Mutating a minibinder against a DinB-like protein

The target is a DinB-like domain-containing protein from a Saprospirales bacterium.

Target sequence: MLLPFEAIIVNRRIFLSMLENYSLEQLNFIPKGYSNNIFWNIAHSVASMQLLVYSLSNSNWRIPKEIVKGYRNGTRPDRLYTQEEVDAVKSILVSSAEQCEKDYNDGYFGDYKGFSTATGFDMNSIEDAINFNLYHEGLHMGYILAIKRFLADIV

Starting binder sequence: MSEKDKKFLQEMAEVAQAHIKFGNETSAEYEELKKNGEDLTEFEARVEKGAEKLDKAFEEIEKKI

The predicted pose of the binder on its target:
């Protein structure tokens, strides 16, 4: 079975390009009507993979716990993010997806716990989680692409 | 993968596509209004309301994750 690691890694390279090419002010910008910014969406995508794939498979995270806890579901940008925080995410953005593929191929993941129907999607295997993760990163990419249109001329 | 699961993935893709479409359309209209020297007040109010609706749709999906 082919899993979507190539597509996930392509998404991570696109996210990395955004972190490299936008200023700290642009990354922190929350357009009127929106609840978050470009940086949070990227960092949240990284944190969410650890929760969906590693936590629910009884497996240790492969990135620093402060990144997982700082950007997981339930967080929001309630302060300006620093360049140091941006740099920390940049440093593991692509490698965390590559490590996930390696961990899958190496049999690192434990028994998958299954995700309840209360979430609207039933994840019953590690493969389900990896497939879901691609769509979840796509959701955040769509939001980022909308925010992006406000950057050049919002004042 | 159940039909329920496929429908949820489709909903996620549709919300992402709606955000992309919204960004493209508002950006195009903004550039036209600026080029013509037109007042932006009503346009900006519509964009803010549209953004609020899409943000709510995003948040509703995110709650299910």
């Amino acid at each position: 079975m082919l899993l979507p690691f190539e597509a996930i890694i392509v998404n991570r390279r696109i996210f990395l390009s955004m972190l490299e090419n936008y200023s700290l002010e642009q990354l922190n910008f929350i357009p009127k009507g929106y609840s978050n910014n470009i940086f949070w969406n990227i960092a949240h995508s990284v944190a969410s993979m650890q929760l969906l794939v590693y936590s629910l498979s009884n497996s240790n995270w492969r990135i620093p716990k402060e990144i997982v806890k700082g950007y997981r579901n339930g967080t929001r940008p309630d302060r300006l993010y620093t360049q140091e925080e941006v740099d920390a995410v940049k440093s593991i953005l692509v490698s965390s997806a590559e490590q996930c593929e390696k961990d899958y191929n190496d049999g690192y993941f434990g028994d998958y716990k299954g995700f309840s129907t209360a979430t609207g999607f039933d994840m019953n295997s590690i493969e389900d989680a990896i497939n879901f993760n691609l769509y979840h990163e796509g959701l955040h990419m769509g939001y980022i692409l909308a925010i992006k249109r406000f950057l050049a001329d919002i004042v | 993968m159940s039909e329920k699961d496929k429908k949820f993935l489709q909903e996620m893709a549709e919300v992402a596509q709606a955000h992309i479409k919204f960004g493209n359309e508002t950006s195009a209209e903004y550039e036209e209004l600026k080029k013509n020297g037109e007042d932006l007040t009503e346009f900006e109010a519509r964009v803010e309301k549209g953004a609020e609706k899409l943000d709510k749709a995003f948040e509703e999906i995110e709650k299910k994750i």

All structures and binding effects described here are predicted by computation and have not been measured in the laboratory.

The first mutant combines Asp5Ile, Leu9Val, Ala51Glu and Phe58Trp. In the starting binder, which serves as the template, Asp5 lies against the target's Phe121 and Asp122, and Leu9 against its Phe121, Phe132 and Tyr135. Ala51 meets the target's Gly33 and Tyr34, and Phe58 its Leu139, His140 and Tyr143. Predicted binding is greatly reduced. The mutant cannot be placed reliably on the target, so no single mutation can be blamed.

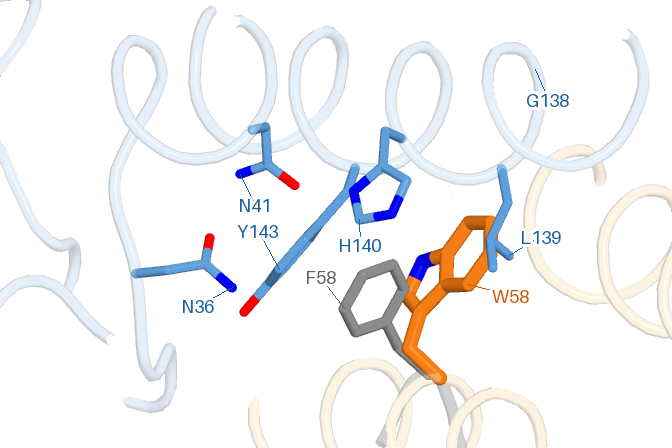
Phe58Trp, laid onto the template's pose near target Leu139, His140 and Tyr143, with the old side chain gray, the new one orange and target residues blue. Throughout, dashed lines are the polar contacts of just the one model drawn; a bond that most other predictions lack is treated as absent in the text.

His19Phe alters a residue in the binder's first helix that rests on the target's Gly142, Tyr143 and Ala146. The calculation strongly favors it, and it becomes the template. Phe19 keeps these neighbors and also reaches the target's Tyr34. Glycine and alanine leave a shallow, largely nonpolar surface, which probably suits a hydrophobic side chain better than a polar imidazole.

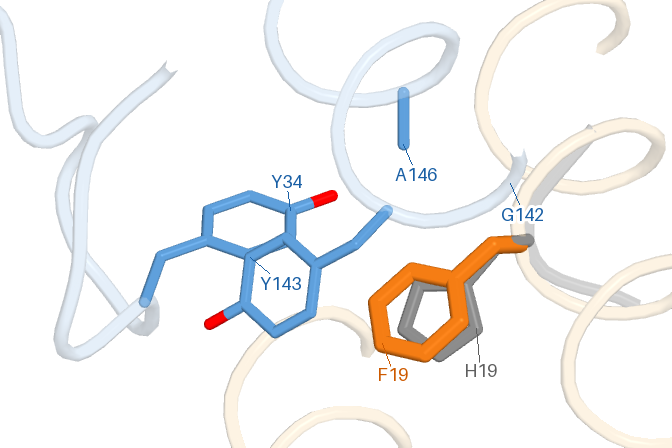
His19Phe with target Tyr34, Gly142, Tyr143 and Ala146.

Glu62Arg reverses the charge of a second-helix residue that hydrogen bonds to the target's His44, His136 and His140. Predicted binding is reduced. Arg62 leaves the histidines, leaning instead on the target's Trp40 and hydrogen bonding to its Asn73. A carboxylate can accept hydrogen bonds from clustered histidines, whereas arginine is a donor, and its new partners apparently do not repay the loss.

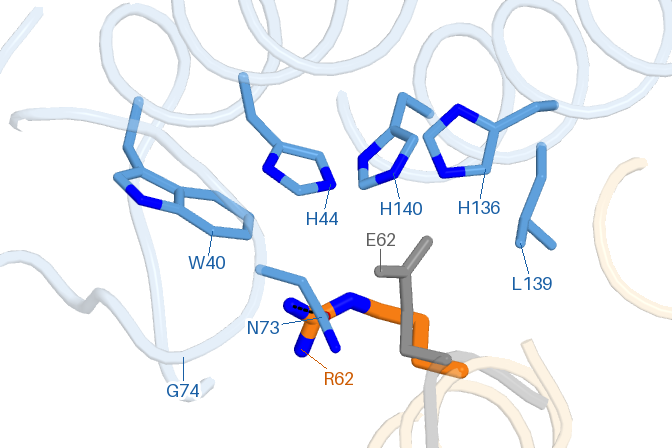
Glu62Arg with target Trp40, His44, Asn73, His136 and His140.

Glu59Asn shortens a side chain that only grazes the target's Ser35. Predicted binding improves, and the mutation is carried forward. Asn59 forms a hydrogen bond with Ser35, while the binder's Asp55 settles closer against the target's Ser35 and Tyr143. The short, neutral amide seems better placed to meet this loop than the longer glutamate.

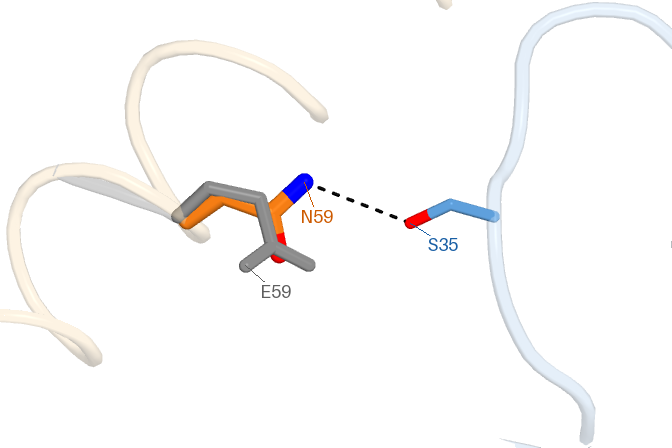
Glu59Asn with target Ser35.

Met12Glu puts a charge where methionine nestles among the target's Phe132, Tyr135 and Leu139. This is strongly disfavored by the calculation. Glu12 still touches Tyr135 and Leu139 but loses Phe132, and the binder's Lys4 loses its salt bridge to the target's Asp122. The likely cost is stripping water from a carboxylate in a hydrophobic patch that offers no compensating charge.

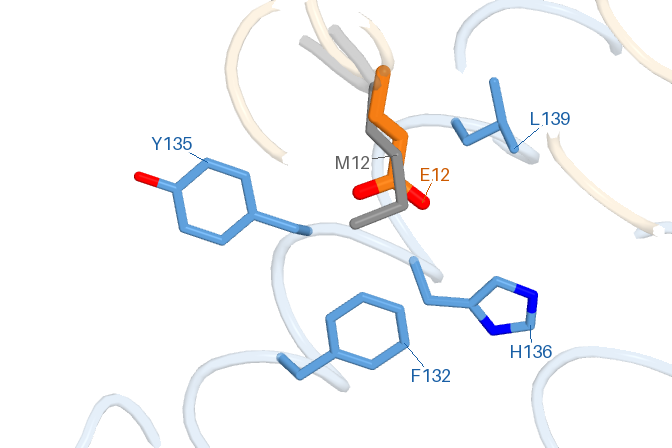
Met12Glu with target Phe132, Tyr135, His136 and Leu139.

Asp5Asn changes a residue that touches the target's Phe121 and hydrogen bonds to the backbone of its Asp122, bringing like charges close together. The calculation favors the mutation, and it joins the template. Asn5 preserves both the packing and the hydrogen bond. Because the amide has nearly the same shape as the acid, relief of charge repulsion is the most plausible explanation.

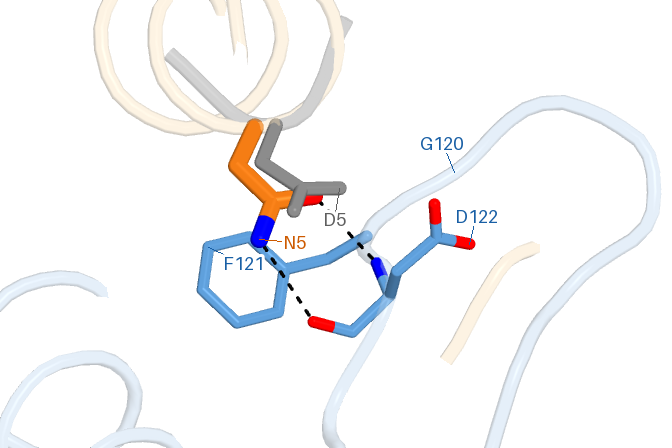
Asp5Asn with target Gly120, Phe121 and Asp122.

Lys4Asn, Phe8His, Ile61Ser and Glu62Gln are tried together. Lys4 makes a salt bridge with the target's Asp122, and Phe8 covers its Gly120, Phe121 and Phe132. Ile61 brushes the target's Leu139, and Glu62 engages the histidine cluster. Predicted binding falls sharply. Asn4 trades the salt bridge for a backbone hydrogen bond to Gly120, His8 loses Phe132, and Ser61 remains marginal. Gln62 retains the hydrogen bonds to the histidines. Lost charges and lost hydrophobic surface may both matter, but their effects cannot be separated.

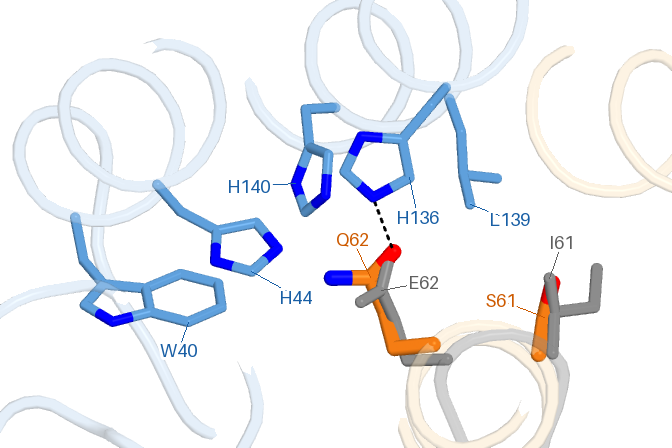
Glu62Gln and Ile61Ser with target His44, His136, Leu139 and His140.

Phe8Leu, on its own, removes the ring that covers the target's Gly120, Phe121 and Phe132. It is disfavored by the calculation. Leu8 contacts only Phe121, suggesting that, with the surrounding binder residues unchanged, the smaller side chain cannot span this aromatic patch.

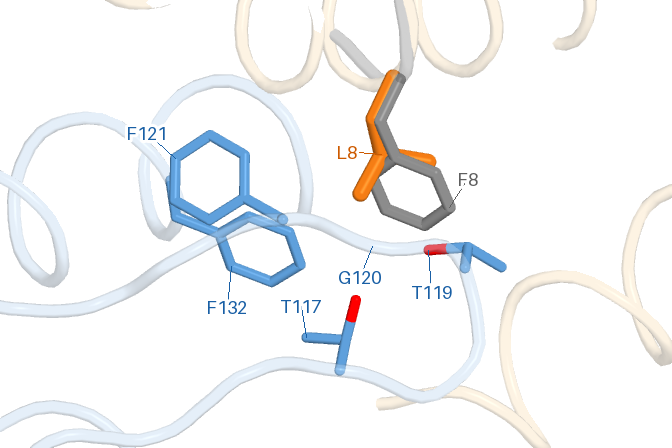
Phe8Leu with target Gly120, Phe121 and Phe132.

The next mutant carries Ile20Leu, Glu48Asp, Phe58Tyr and Ile61Leu. Ile20 sits on the target's Gly142 and Leu145, and Glu48 lies beside its Lys32. Phe58 rests on the target's Leu139, His140 and Tyr143, with Ile61 at the edge of Leu139. Predicted binding is much reduced. Asp48 gains a salt bridge to Lys32 and Leu61 packs against Leu139, but Leu20 pulls away from its patch. Tyr58 keeps the old ring's neighbors, while the binder's Glu62 loses its hydrogen bond to His140. Either loss could contribute, and chemically conservative mutations can evidently be costly in combination.

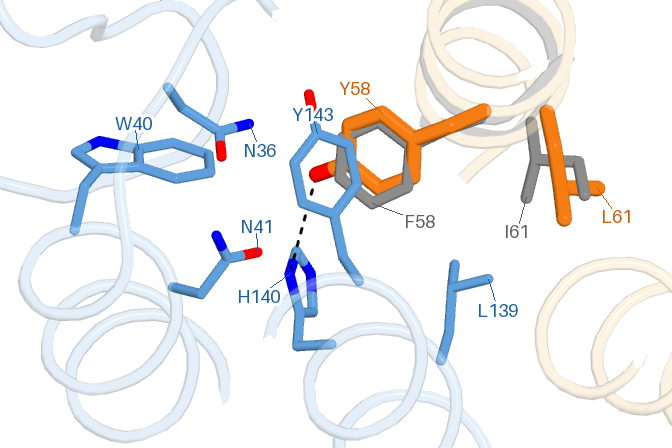
Phe58Tyr and Ile61Leu with target Leu139, His140 and Tyr143.

Another mutant joins Leu9Glu, Phe19Tyr, Asn24Thr and Phe58Glu. Leu9 contacts the target's Phe121, Phe132 and Tyr135, and Phe19 its Tyr34, Gly142, Tyr143 and Ala146. Asn24 hydrogen bonds to the target's Arg149, and Phe58 covers its Leu139, His140 and Tyr143. The calculation heavily disfavors the set and finds no dependable binding arrangement. Placing acids at hydrophobic positions 9 and 58 is a reasonable suspect, though neither is tested alone.

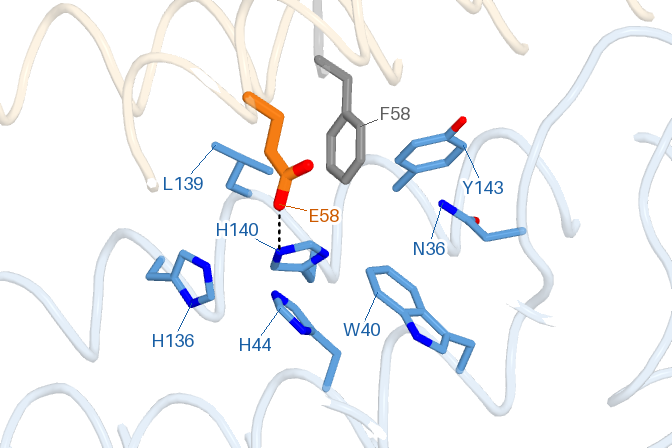
Phe58Glu with target Trp40, Leu139, His140 and Tyr143.

Asn5His, Leu9Glu, Phe58Val and Glu62Gly come next. Asn5 hydrogen bonds to the backbone of the target's Asp122, Leu9 and Phe58 occupy their hydrophobic patches, and Glu62 holds the target's histidines. Predicted binding drops steeply, and the position of the binder becomes uncertain. Chemistry suggests several causes: valine offers less surface than phenylalanine, glutamate is costly to bury, and glycine removes the hydrogen-bonding side chain while tending to destabilize a helix.

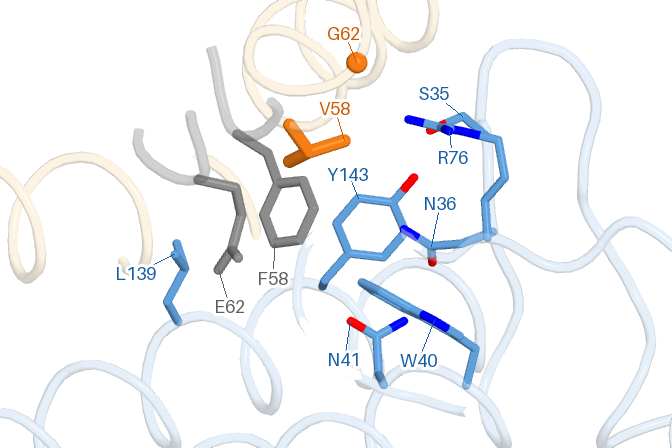
Phe58Val and Glu62Gly, laid onto the template's pose near target Trp40, Leu139 and Tyr143.

Phe8Leu returns alongside Leu9Met, Phe19Leu and Tyr30Lys. Phe8 and Leu9 share the surface around the target's Phe121 and Phe132, Phe19 stretches from its Tyr34 to its Ala146, and Tyr30 hardly reaches its Asp153. Predicted binding is improved, and this mutant becomes the template. Lys30 forms a salt bridge with Asp153. Leu8 now touches Phe132, Met9 meets Phe132 and Tyr135, and Leu19 gives up Tyr34 but still covers Gly142, Tyr143 and Ala146. The binder's Lys4 loses its salt bridge. The new charge pair and the repacking may both help, but neither is isolated. Since Phe8Leu alone was disfavored, its companions either outweigh its cost or change how it fits.

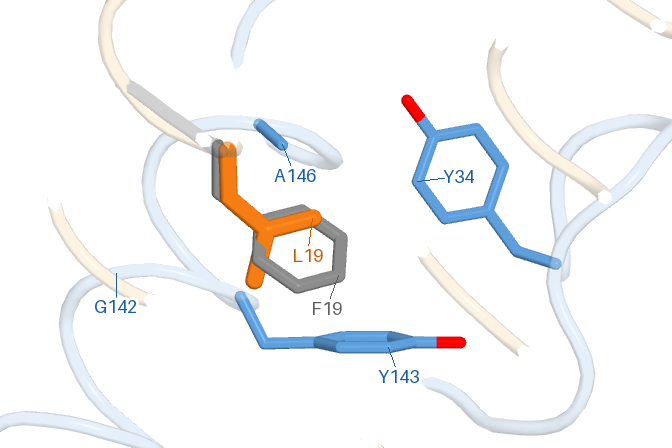
Phe19Leu with target Tyr34, Gly142, Tyr143 and Ala146.

Met1Ile, Ala13Val, Ser27Asn and Ala51Leu form the following mutant. Met1 touches the target's Asp128, Ala13 its Tyr135, Ser27 its Arg149, and Ala51 its Gly33 and Tyr34. The combination is strongly disfavored by the calculation. Ile1 drifts from Asp128, Val13 and Asn27 keep the same partners, and Leu51 additionally reaches the target's Phe150. These contacts do not explain so large a decline, although crowding at formerly small residues is possible.

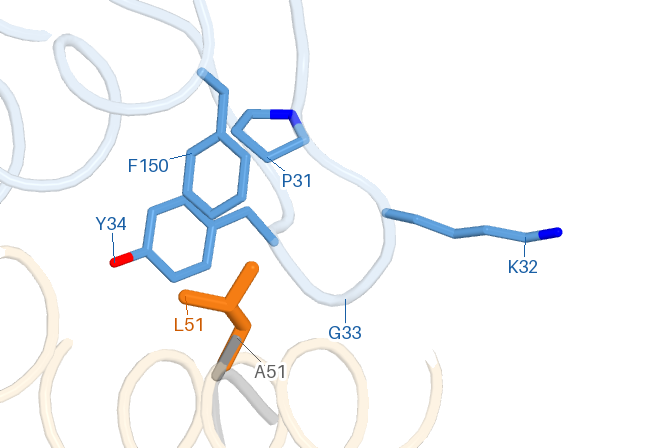
Ala51Leu with target Gly33, Tyr34 and Phe150.

Asp55Met replaces an acid that lies against the target's Tyr34 and hydrogen bonds to its Tyr143 and to both the backbone and side chain of its Ser35. Predicted binding is greatly reduced, and no trustworthy complex emerges. Methionine cannot reproduce those hydrogen bonds, so Asp55 probably anchors the second helix by tying a target loop and a target helix together.

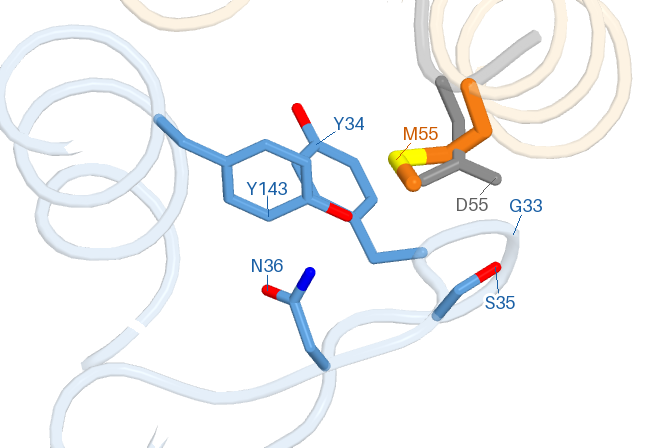
Asp55Met with target Tyr34, Ser35 and Tyr143.

Ala51Met enlarges the small side chain facing the target's Gly33 and Tyr34. The calculation disfavors it. Met51 keeps these contacts and adds the target's Pro31 and Phe150, so more contact does not ensure a better prediction. Alanine may simply let the helix approach the loop without strain, which would also fit the disfavored mutants containing leucine or glutamate here.

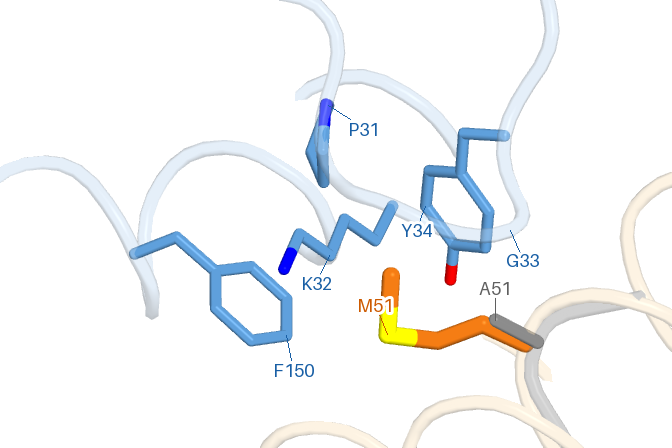
Ala51Met with target Pro31, Gly33, Tyr34 and Phe150.

Met9Val, Leu19Val, Phe58Ile and Asn59His are combined. Met9 rests on the target's Phe132 and Tyr135, Leu19 on its Gly142, Tyr143 and Ala146, and Phe58 on its Leu139, His140 and Tyr143. Asn59 hydrogen bonds to its Ser35. Predicted binding is far weaker, with no reliable placement of the binder. Valine and isoleucine branch close to the backbone and may reach these patches poorly, but the cause remains unresolved.

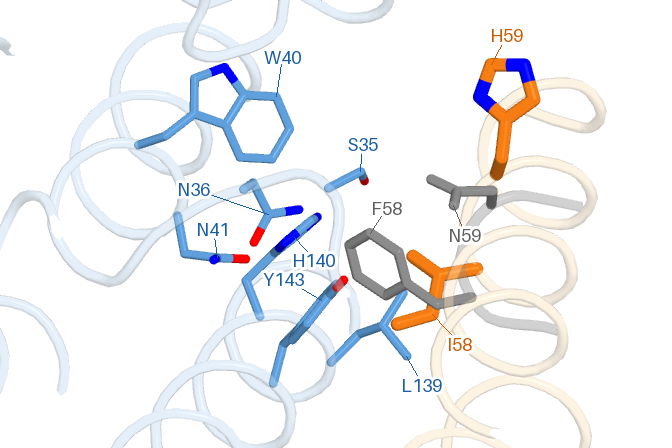
Phe58Ile and Asn59His with target Ser35, Leu139, His140 and Tyr143.

The best design overall is the template carrying Asp5Asn, Phe8Leu, Leu9Met, His19Leu, Tyr30Lys and Glu59Asn. Its interface is modelled with confidence, and its predicted binding is much better than that of the starting binder.

Final binder sequence: MSEKNKKLMQEMAEVAQALIKFGNETSAEKEELKKNGEDLTEFEARVEKGAEKLDKAFNEIEKKI

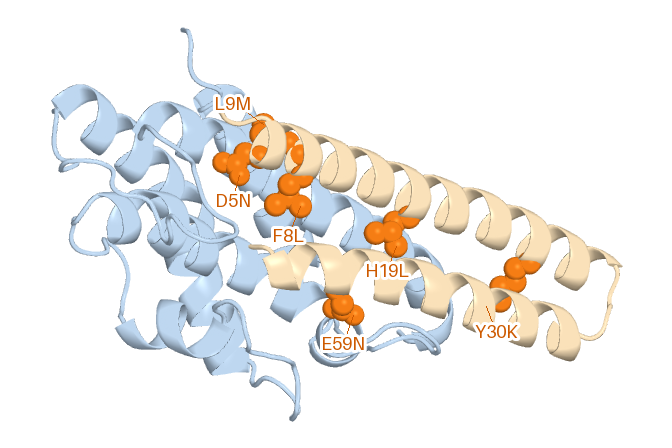
The final complex, with the target pale blue, the binder pale orange and side chains that differ from the start shown as orange spheres.

Against this target, the predictions favor hydrophobic side chains along the binder's first helix. Positions 8, 9 and 12 cover the target's Phe132, Tyr135 and Leu139, while phenylalanine or leucine at 19, together with Ile20, covers the surface around its Gly142. On the second helix, Phe58 lies over the target's Leu139 and Tyr143. Every mutant replacing it is disfavored, although each also carries other mutations.

The favored polar residues have specific partners on the target: Asp55 for Ser35 and Tyr143, Asn59 for Ser35, and Glu62 for the histidine cluster. A neutral amide at 5 is preferred to an acid near the target's Asp122, and Lys30 complements its Asp153, though that mutation is supported only as part of a group. The predictions argue against a charge in the hydrophobic patch at 12, bulk at 51, loss of the hydrogen bonds at 55, and charge reversal at 62.